Mutating a helical minibinder against a MIP18 family-like domain-containing protein

Target sequence: MSVLDWFNKDPTKESESLSQESTVEAVQDELEELVVAALKTVYDPEIPVNIYDLGLIYGLEIDYSIGHVNVAMTLTAPGCPVAQTFPGEVEKRIMEAPGVNSAKVELVWEPPWTRDRMSESAMLTLGML

Starting binder sequence: SDEEFDRYMRALNELYEEYYEELLAAGASEAELEEAHRIRGRVILRMLTQYDRYAERGRAEEFYEEEREILRRELEELLERVRRR

Here is the predicted structure of the unmutated complex.
Amino acid sequence: MSVLDWFNKDPTKESESLSQESTVEAVQDELEELVVAALKTVYDPEIPVNIYDLGLIYGLEIDYSIGHVNVAMTLTAPGCPVAQTFPGEVEKRIMEAPGVNSAKVELVWEPPWTRDRMSESAMLTLGML
Amino acid sequence: SDEEFDRYMRALNELYEEYYEELLAAGASEAELEEAHRIRGRVILRMLTQYDRYAERGRAEEFYEEEREILRRELEELLERVRRR
């Protein structure tokens, strides 16, 4: 029985509609948090910082109806030798997150990455603060 | 400044890309390409962690020129090894 089926069985549908919206947002927030946590486990091959805190993730969209994750990301340099294989590694890690059925990672090059995209924690790790 | 840092990083990346293409043309193995990537990585990491200190002392260009020369020399040495075999 799916979560949606559970909600459809109760005669208090108007009250459950409001509860359903709140529950859907909580489930979606949890999945997004799990996807972000997965991204934080993937490290840049040159800089000892995960790709999320390094600011390499330009876009993150989740199709919650099917559990599909779309990521737009970049690398610290165009022509990086890992460009052909790294998206697949990121996709694999995202799919390890509970609730993700598929993932697509697309490399984008505009705008070029700059160090001001790093999180405060990344800057502290590198001794920049 | 951040604009200066970004300009230096672009120049370093352009130099790396030129050598990367030459390594590919010379038939560099996957392991040799990974070595090139590590050479860049050490230079980029030093830029990220040390540039501001040198810039505060007015030595940013000197620091950058040293890192560029390290990058160039190490990549040239790698390319020559690949070509010799």

The target was a MIP18 family-like domain-containing protein, and the site consisted mostly of loops. Target residues P45 to P48 placed the acidic E46 among nonpolar side chains, while the loop from T76 to P81 offered proline rings and hydrogen-bonding groups. Target T114 and the helical residues R115 and L126 formed another patch. The 85-residue binder met this surface with helices 1 and 2. All structures and binding effects described here were predicted by computation, not measured.

1. Y16->M + L48->K. In the starting binder, Y16 on helix 1 rested against target P81, and L48 on helix 2 against target I47. The variant was predicted to bind far worse and was dropped. It could not be placed reliably on the target, so its contacts were unknown. A charge beside a nonpolar isoleucine may have been costly, as may the loss of an aromatic ring against proline.

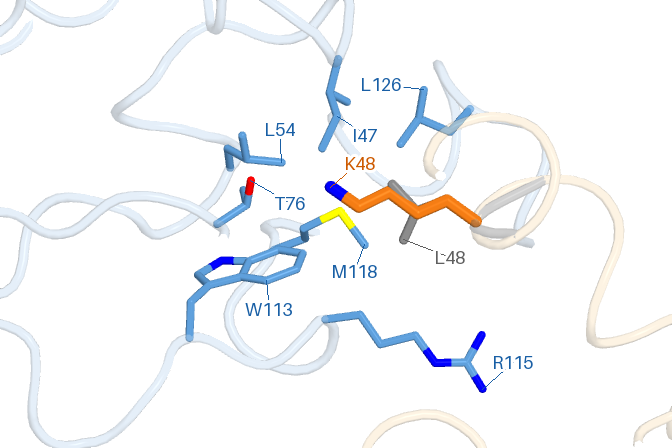
Binder L48->K, laid onto the earlier design's pose, with the old side chain gray, the new one orange and target residues including I47, W113 and R115 blue. In every panel, a dashed line is a polar contact in that particular model; the text follows the consensus of the predictions, so the two can differ.

2. D2->F + Y20->F + L48->A. Binder D2 had formed a salt bridge with target R115, while Y20 and L48 touched target P81 and I47, respectively. Predicted binding was far worse, and the starting design stayed. No dependable binding arrangement emerged. Removing a charge, a hydroxyl and most of a leucine at once left the cause unresolved.

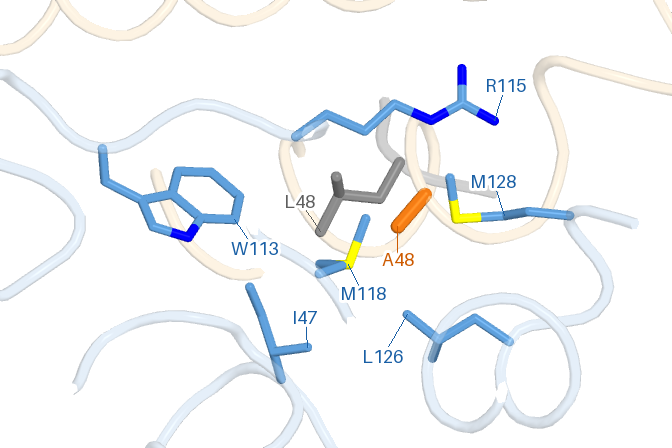
Binder L48->A among target I47, W113, R115 and L126.

3. D52->N. On binder helix 2, D52 had also made a salt bridge with target R115. The mutant was predicted to bind about equally well and was not kept. N52 hydrogen-bonded to target R115 and the backbone of target M128, and binder H37 and R40 added contacts elsewhere. Neutral hydrogen bonding apparently could stand in for the charge pair here.

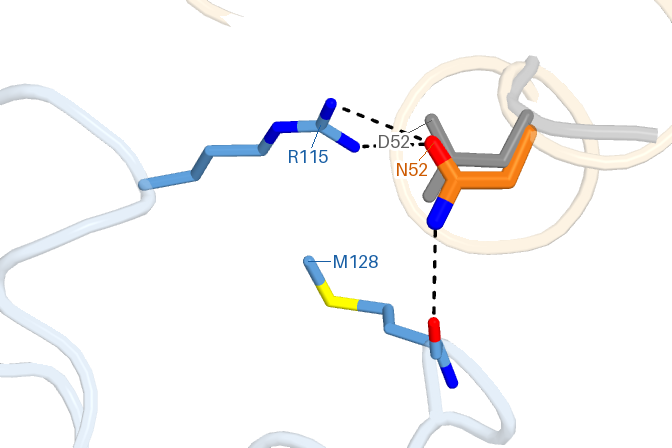
Binder D52->N beside target R115 and M128.

4. E17->I + G41->W + L48->F. Binder E17 had lain against target P78, G41 had grazed target E46, and L48 had met target I47. This combination was predicted to bind far worse than the starting design and was discarded. The modelling found no convincing placement. Larger rings on helix 2 might have crowded the target loop, but there were no contacts to confirm this.

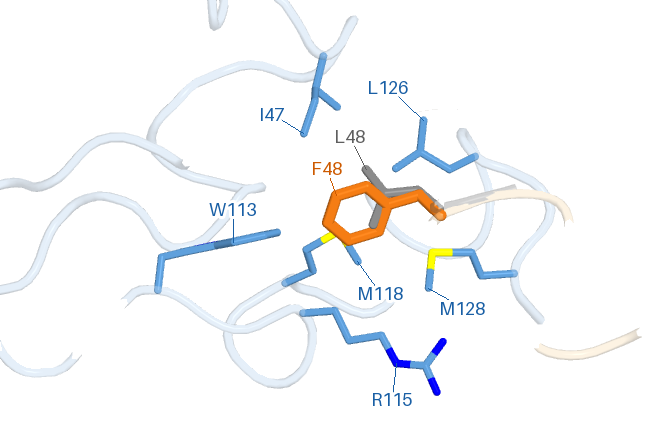
Binder L48->F with target I47, W113, M118 and M128.

5. E30->F. On binder helix 2, E30 had made no lasting contact with the target. The mutant was predicted to bind better and became the best design so far. F30 settled against target P81. Binder Y16 and Y20 now reached target G79, with Y16 hydrogen-bonding to its backbone, although binder N13, R40 and I44 lost some packing. Aromatic rings sit well on proline, so phenylalanine probably covered surface that glutamate had left unused.

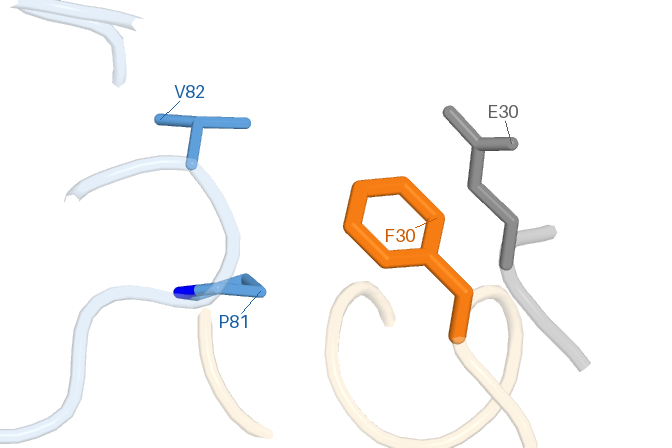
Binder E30->F beside target P81 and V82.

6. F5->Y + R40->Y. F5 on binder helix 1 had leaned on target R115. R40 on helix 2 had formed a salt bridge with target E46, hydrogen-bonded to the side chain and backbone of target T76, and touched target A77. Binding was predicted to be far worse than for the best design so far, and the pair was dropped. Y5 still met target R115, but Y40 only rested against target E46, and binder Y16 lost its hold on target G79. Loss of the arginine's polar network was the likeliest cause, though it was not isolated.

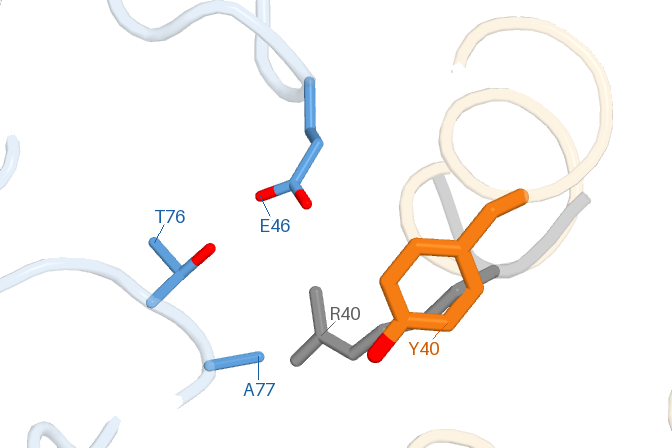
Binder R40->Y with target E46, T76 and A77.

7. F5->Y + H37->W + R40->F. Binder F5 had touched target R115, H37 had nestled among target P45, E46, C80 and P81, and R40 had linked target E46 with T76 and A77. The variant was predicted to bind worse and was set aside. Y5 kept its contact, W37 met target A77, C80 and P81 but neither P45 nor E46, and F40 touched only target A77. Phenylalanine could not supply arginine's hydrogen bonds, and tryptophan may have fitted less well between the loops.

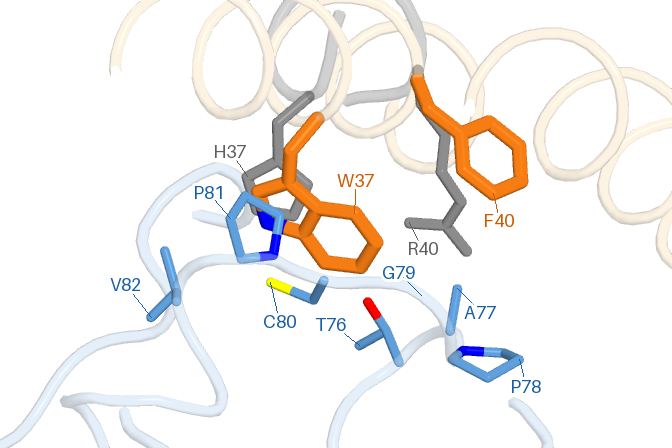
Binder H37->W + R40->F along the target loop from T76 to V82.

8. R40->N + D52->Y. Binder R40 had engaged target E46, T76 and A77, and D52 had paired with target R115. Predicted binding came out worse, so neither mutation was retained. N40 merely brushed target A77, whereas Y52 lay against target R115 and hydrogen-bonded to it. Binder N13 gained loop contacts, but binder L48 lost target W113 and R115. Asparagine was probably too short to replace arginine, although the tyrosine may also have disturbed nearby packing.

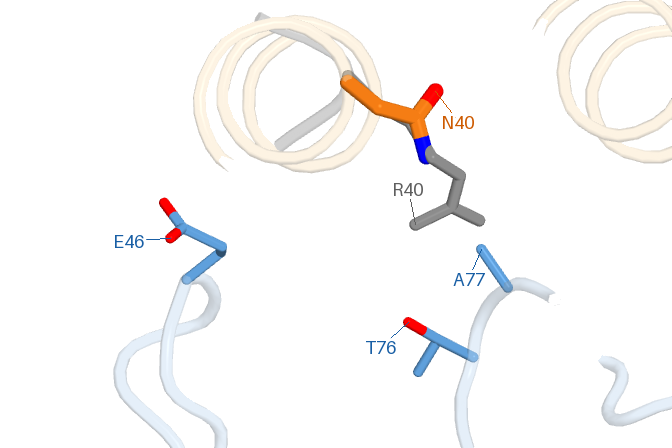
Binder R40->N with target E46, T76 and A77.

9. I44->V + L48->I. On binder helix 2, I44 had only skimmed target I47, while L48 had fitted against target I47, W113 and R115. The pair was predicted to bind worse and was not kept. V44 remained marginal, and I48 exchanged target R115 for M128. Binder T49 lost target L126, and binder D2 came near the like-charged target D116. Moving the branch of residue 48 closer to the backbone may have shifted the fit, with the smaller valine adding nothing in return.

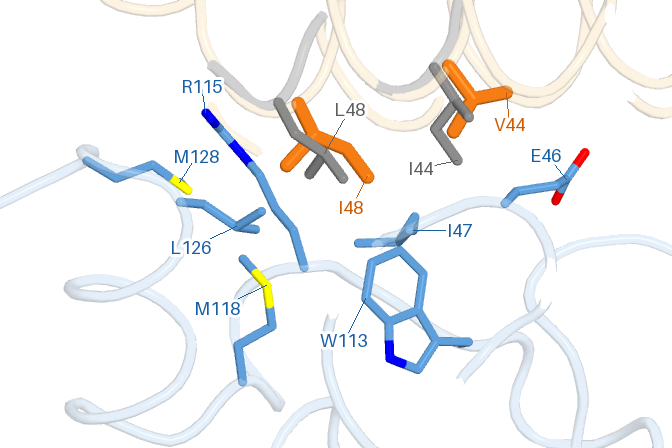
Binder I44->V + L48->I with target I47, W113, R115 and M128.

10. H37->Y + L45->K. Binder H37 had contacted target P45, E46, C80 and P81, and L45 had covered target P48. The prediction was for worse binding, and the best design so far stood. Both new side chains kept the same partners, so the contacts did not explain the result. One possibility was the cost of bringing a charged lysine onto a nonpolar patch.

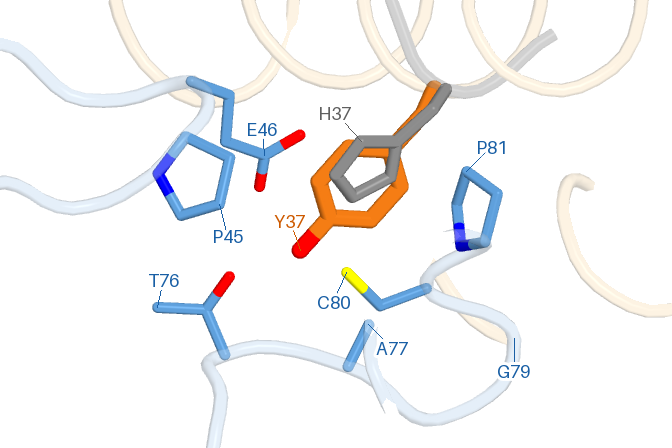
Binder H37->Y among target P45, E46, C80 and P81.

11. F5->Y + I44->L. Binder F5 had rested on target R115, and I44 had scarcely reached target I47. This variant was predicted to bind better, and both mutations were carried forward alongside F30. Y5 retained its partner, while L44 packed against target I47 and T76. Binder R40 regained packing on target E46, and binder L45 moved from target P48 to I47. Leucine's shape plausibly filled the space more fully, though a contribution from the tyrosine could not be excluded.

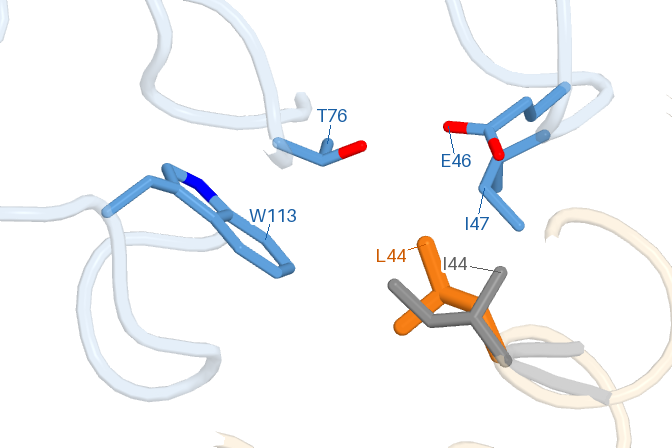
Binder I44->L with target E46, I47, T76 and W113.

12. E34->L + L45->M + L48->A. Along binder helix 2, E34 had grazed target P81, L45 had touched target I47, and L48 had spanned target I47, R115 and M128. Far worse binding was predicted, and the variant was discarded. L34 made only glancing contacts, and M45 reached target I47, P48 and L126. A48 kept only target R115, adding a hydrogen bond from its own backbone, and binder D2 lost its salt bridge. Alanine probably left a nonpolar gap that the methionine could not make up for.

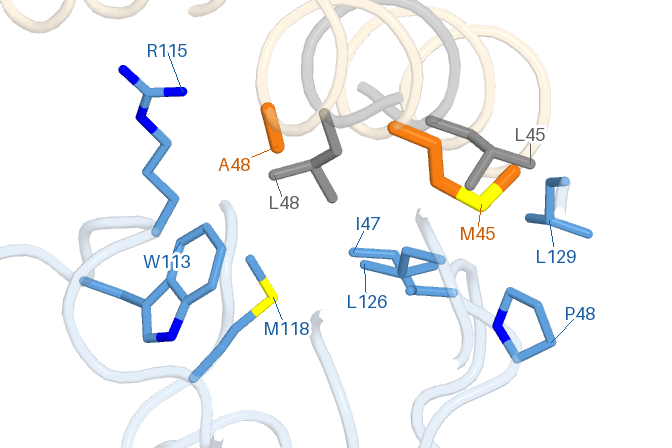
Binder L45->M + L48->A with target I47, P48, R115 and L126.

13. D6->N + E34->R + H37->Y. Binder D6 had touched target T114, E34 had lain at the edge of target P81, and H37 had sat among target P45, E46, C80 and P81. The combination was predicted to bind better and became the best design so far. N6 and Y37 kept the same partners, while R34 formed a salt bridge with target E46 and lay against target P81. Binder L48 gained target L126, though binder R40 and G41 gave up contacts with target E46. Reversing the charge near that glutamate was an appealing explanation, but none of these mutations was tested alone.

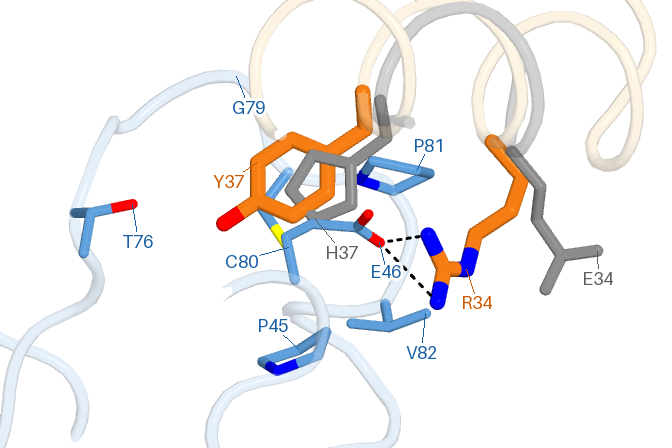
Binder E34->R + H37->Y with target P45, E46, C80 and P81.

14. D2->W + Y5->K. Near the start of binder helix 1, D2 had paired with the charge of target R115, and Y5 had lain against the same residue. The mutant was predicted to bind far worse and was dropped. No trustworthy complex was obtained. Removing an acid and adding a positive charge beside the arginine may have turned attraction into repulsion.

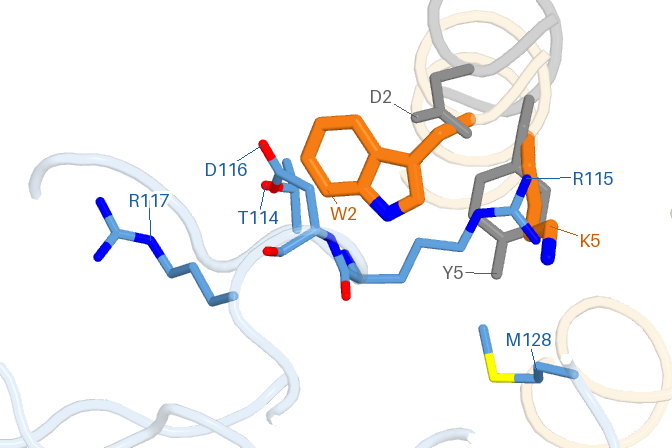
Binder D2->W + Y5->K, laid onto the earlier design's pose, near target T114, R115, D116 and R117.

15. R38->F. On binder helix 2, R38 had lain against target E46. Predicted binding was worse, so the arginine stayed. F38 only brushed target P45, while binder F30 lost target V82 and binder L48 lost target L126. A flexible, positive side chain probably suited the acidic neighbourhood better than a rigid, neutral ring.

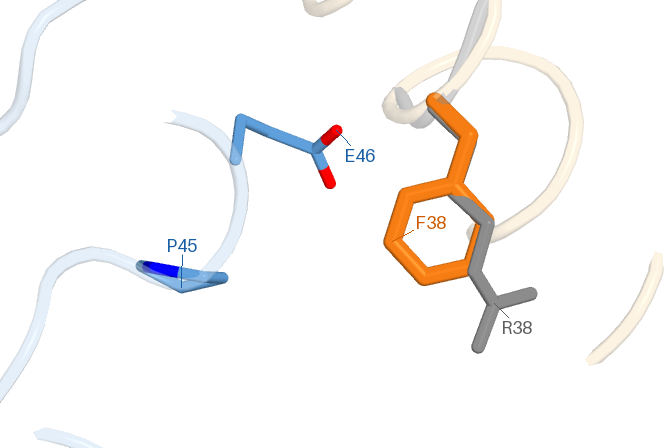
Binder R38->F beside target P45 and E46.

16. R38->Y. This trial replaced the same binder arginine next to target E46. It too was predicted to bind worse and was not kept. Y38 maintained contact with the glutamate, but binder F30 again lost target V82, and binder Y37 lost target P45. Touching target E46 was apparently not enough, suggesting that arginine's charge or flexibility mattered.

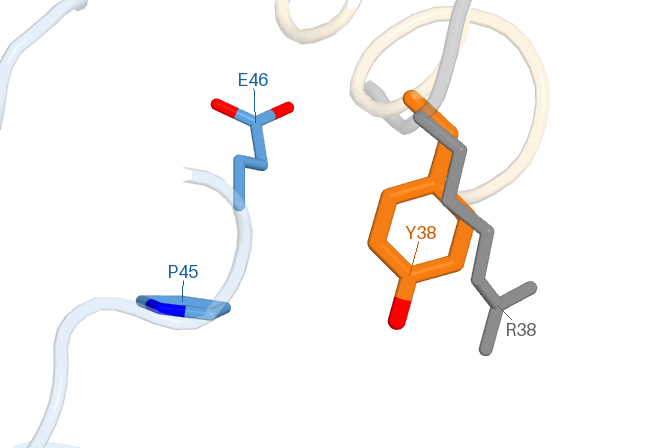
Binder R38->Y beside target P45 and E46.

The best design overall came from trial 13 and carried F5->Y + D6->N + E30->F + E34->R + H37->Y + I44->L. It was predicted to bind far better than the starting design, with a confidently modelled interface.

Final binder sequence: SDEEYNRYMRALNELYEEYYEELLAAGASFAELREAYRIRGRVLLRMLTQYDRYAERGRAEEFYEEEREILRRELEELLERVRRR

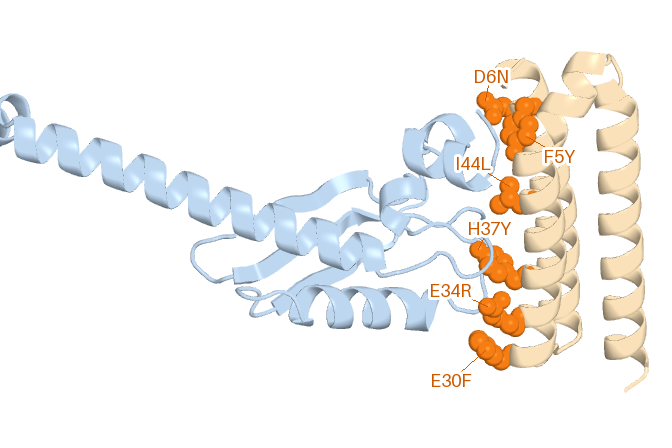
The whole final complex, with the target pale blue, the binder pale orange and the side chains that differ from the start as orange spheres.

For this target, the predictions favored aromatic cover over the loop from G79 to V82, supplied by binder Y16, Y20, F30 and Y37. Of these, only F30 had its benefit shown by a single mutation. Near target E46 they favored arginines at binder positions 34 and 38, and aromatic rings at 38 were best avoided. Binder R40 hydrogen-bonded to target T76 in the final model, and every variant replacing it was predicted to bind worse, though each carried other mutations too.

Around target I47, the predictions favored leucines at binder positions 44, 45 and 48. Charged, small, aromatic and beta-branched replacements at 48 all accompanied worse predicted binding, again always in combinations. At target R115 they favored an acid at binder position 2, an aromatic ring at 5 and either aspartate or asparagine at 52, and they argued against removing that acid while adding a positive charge nearby.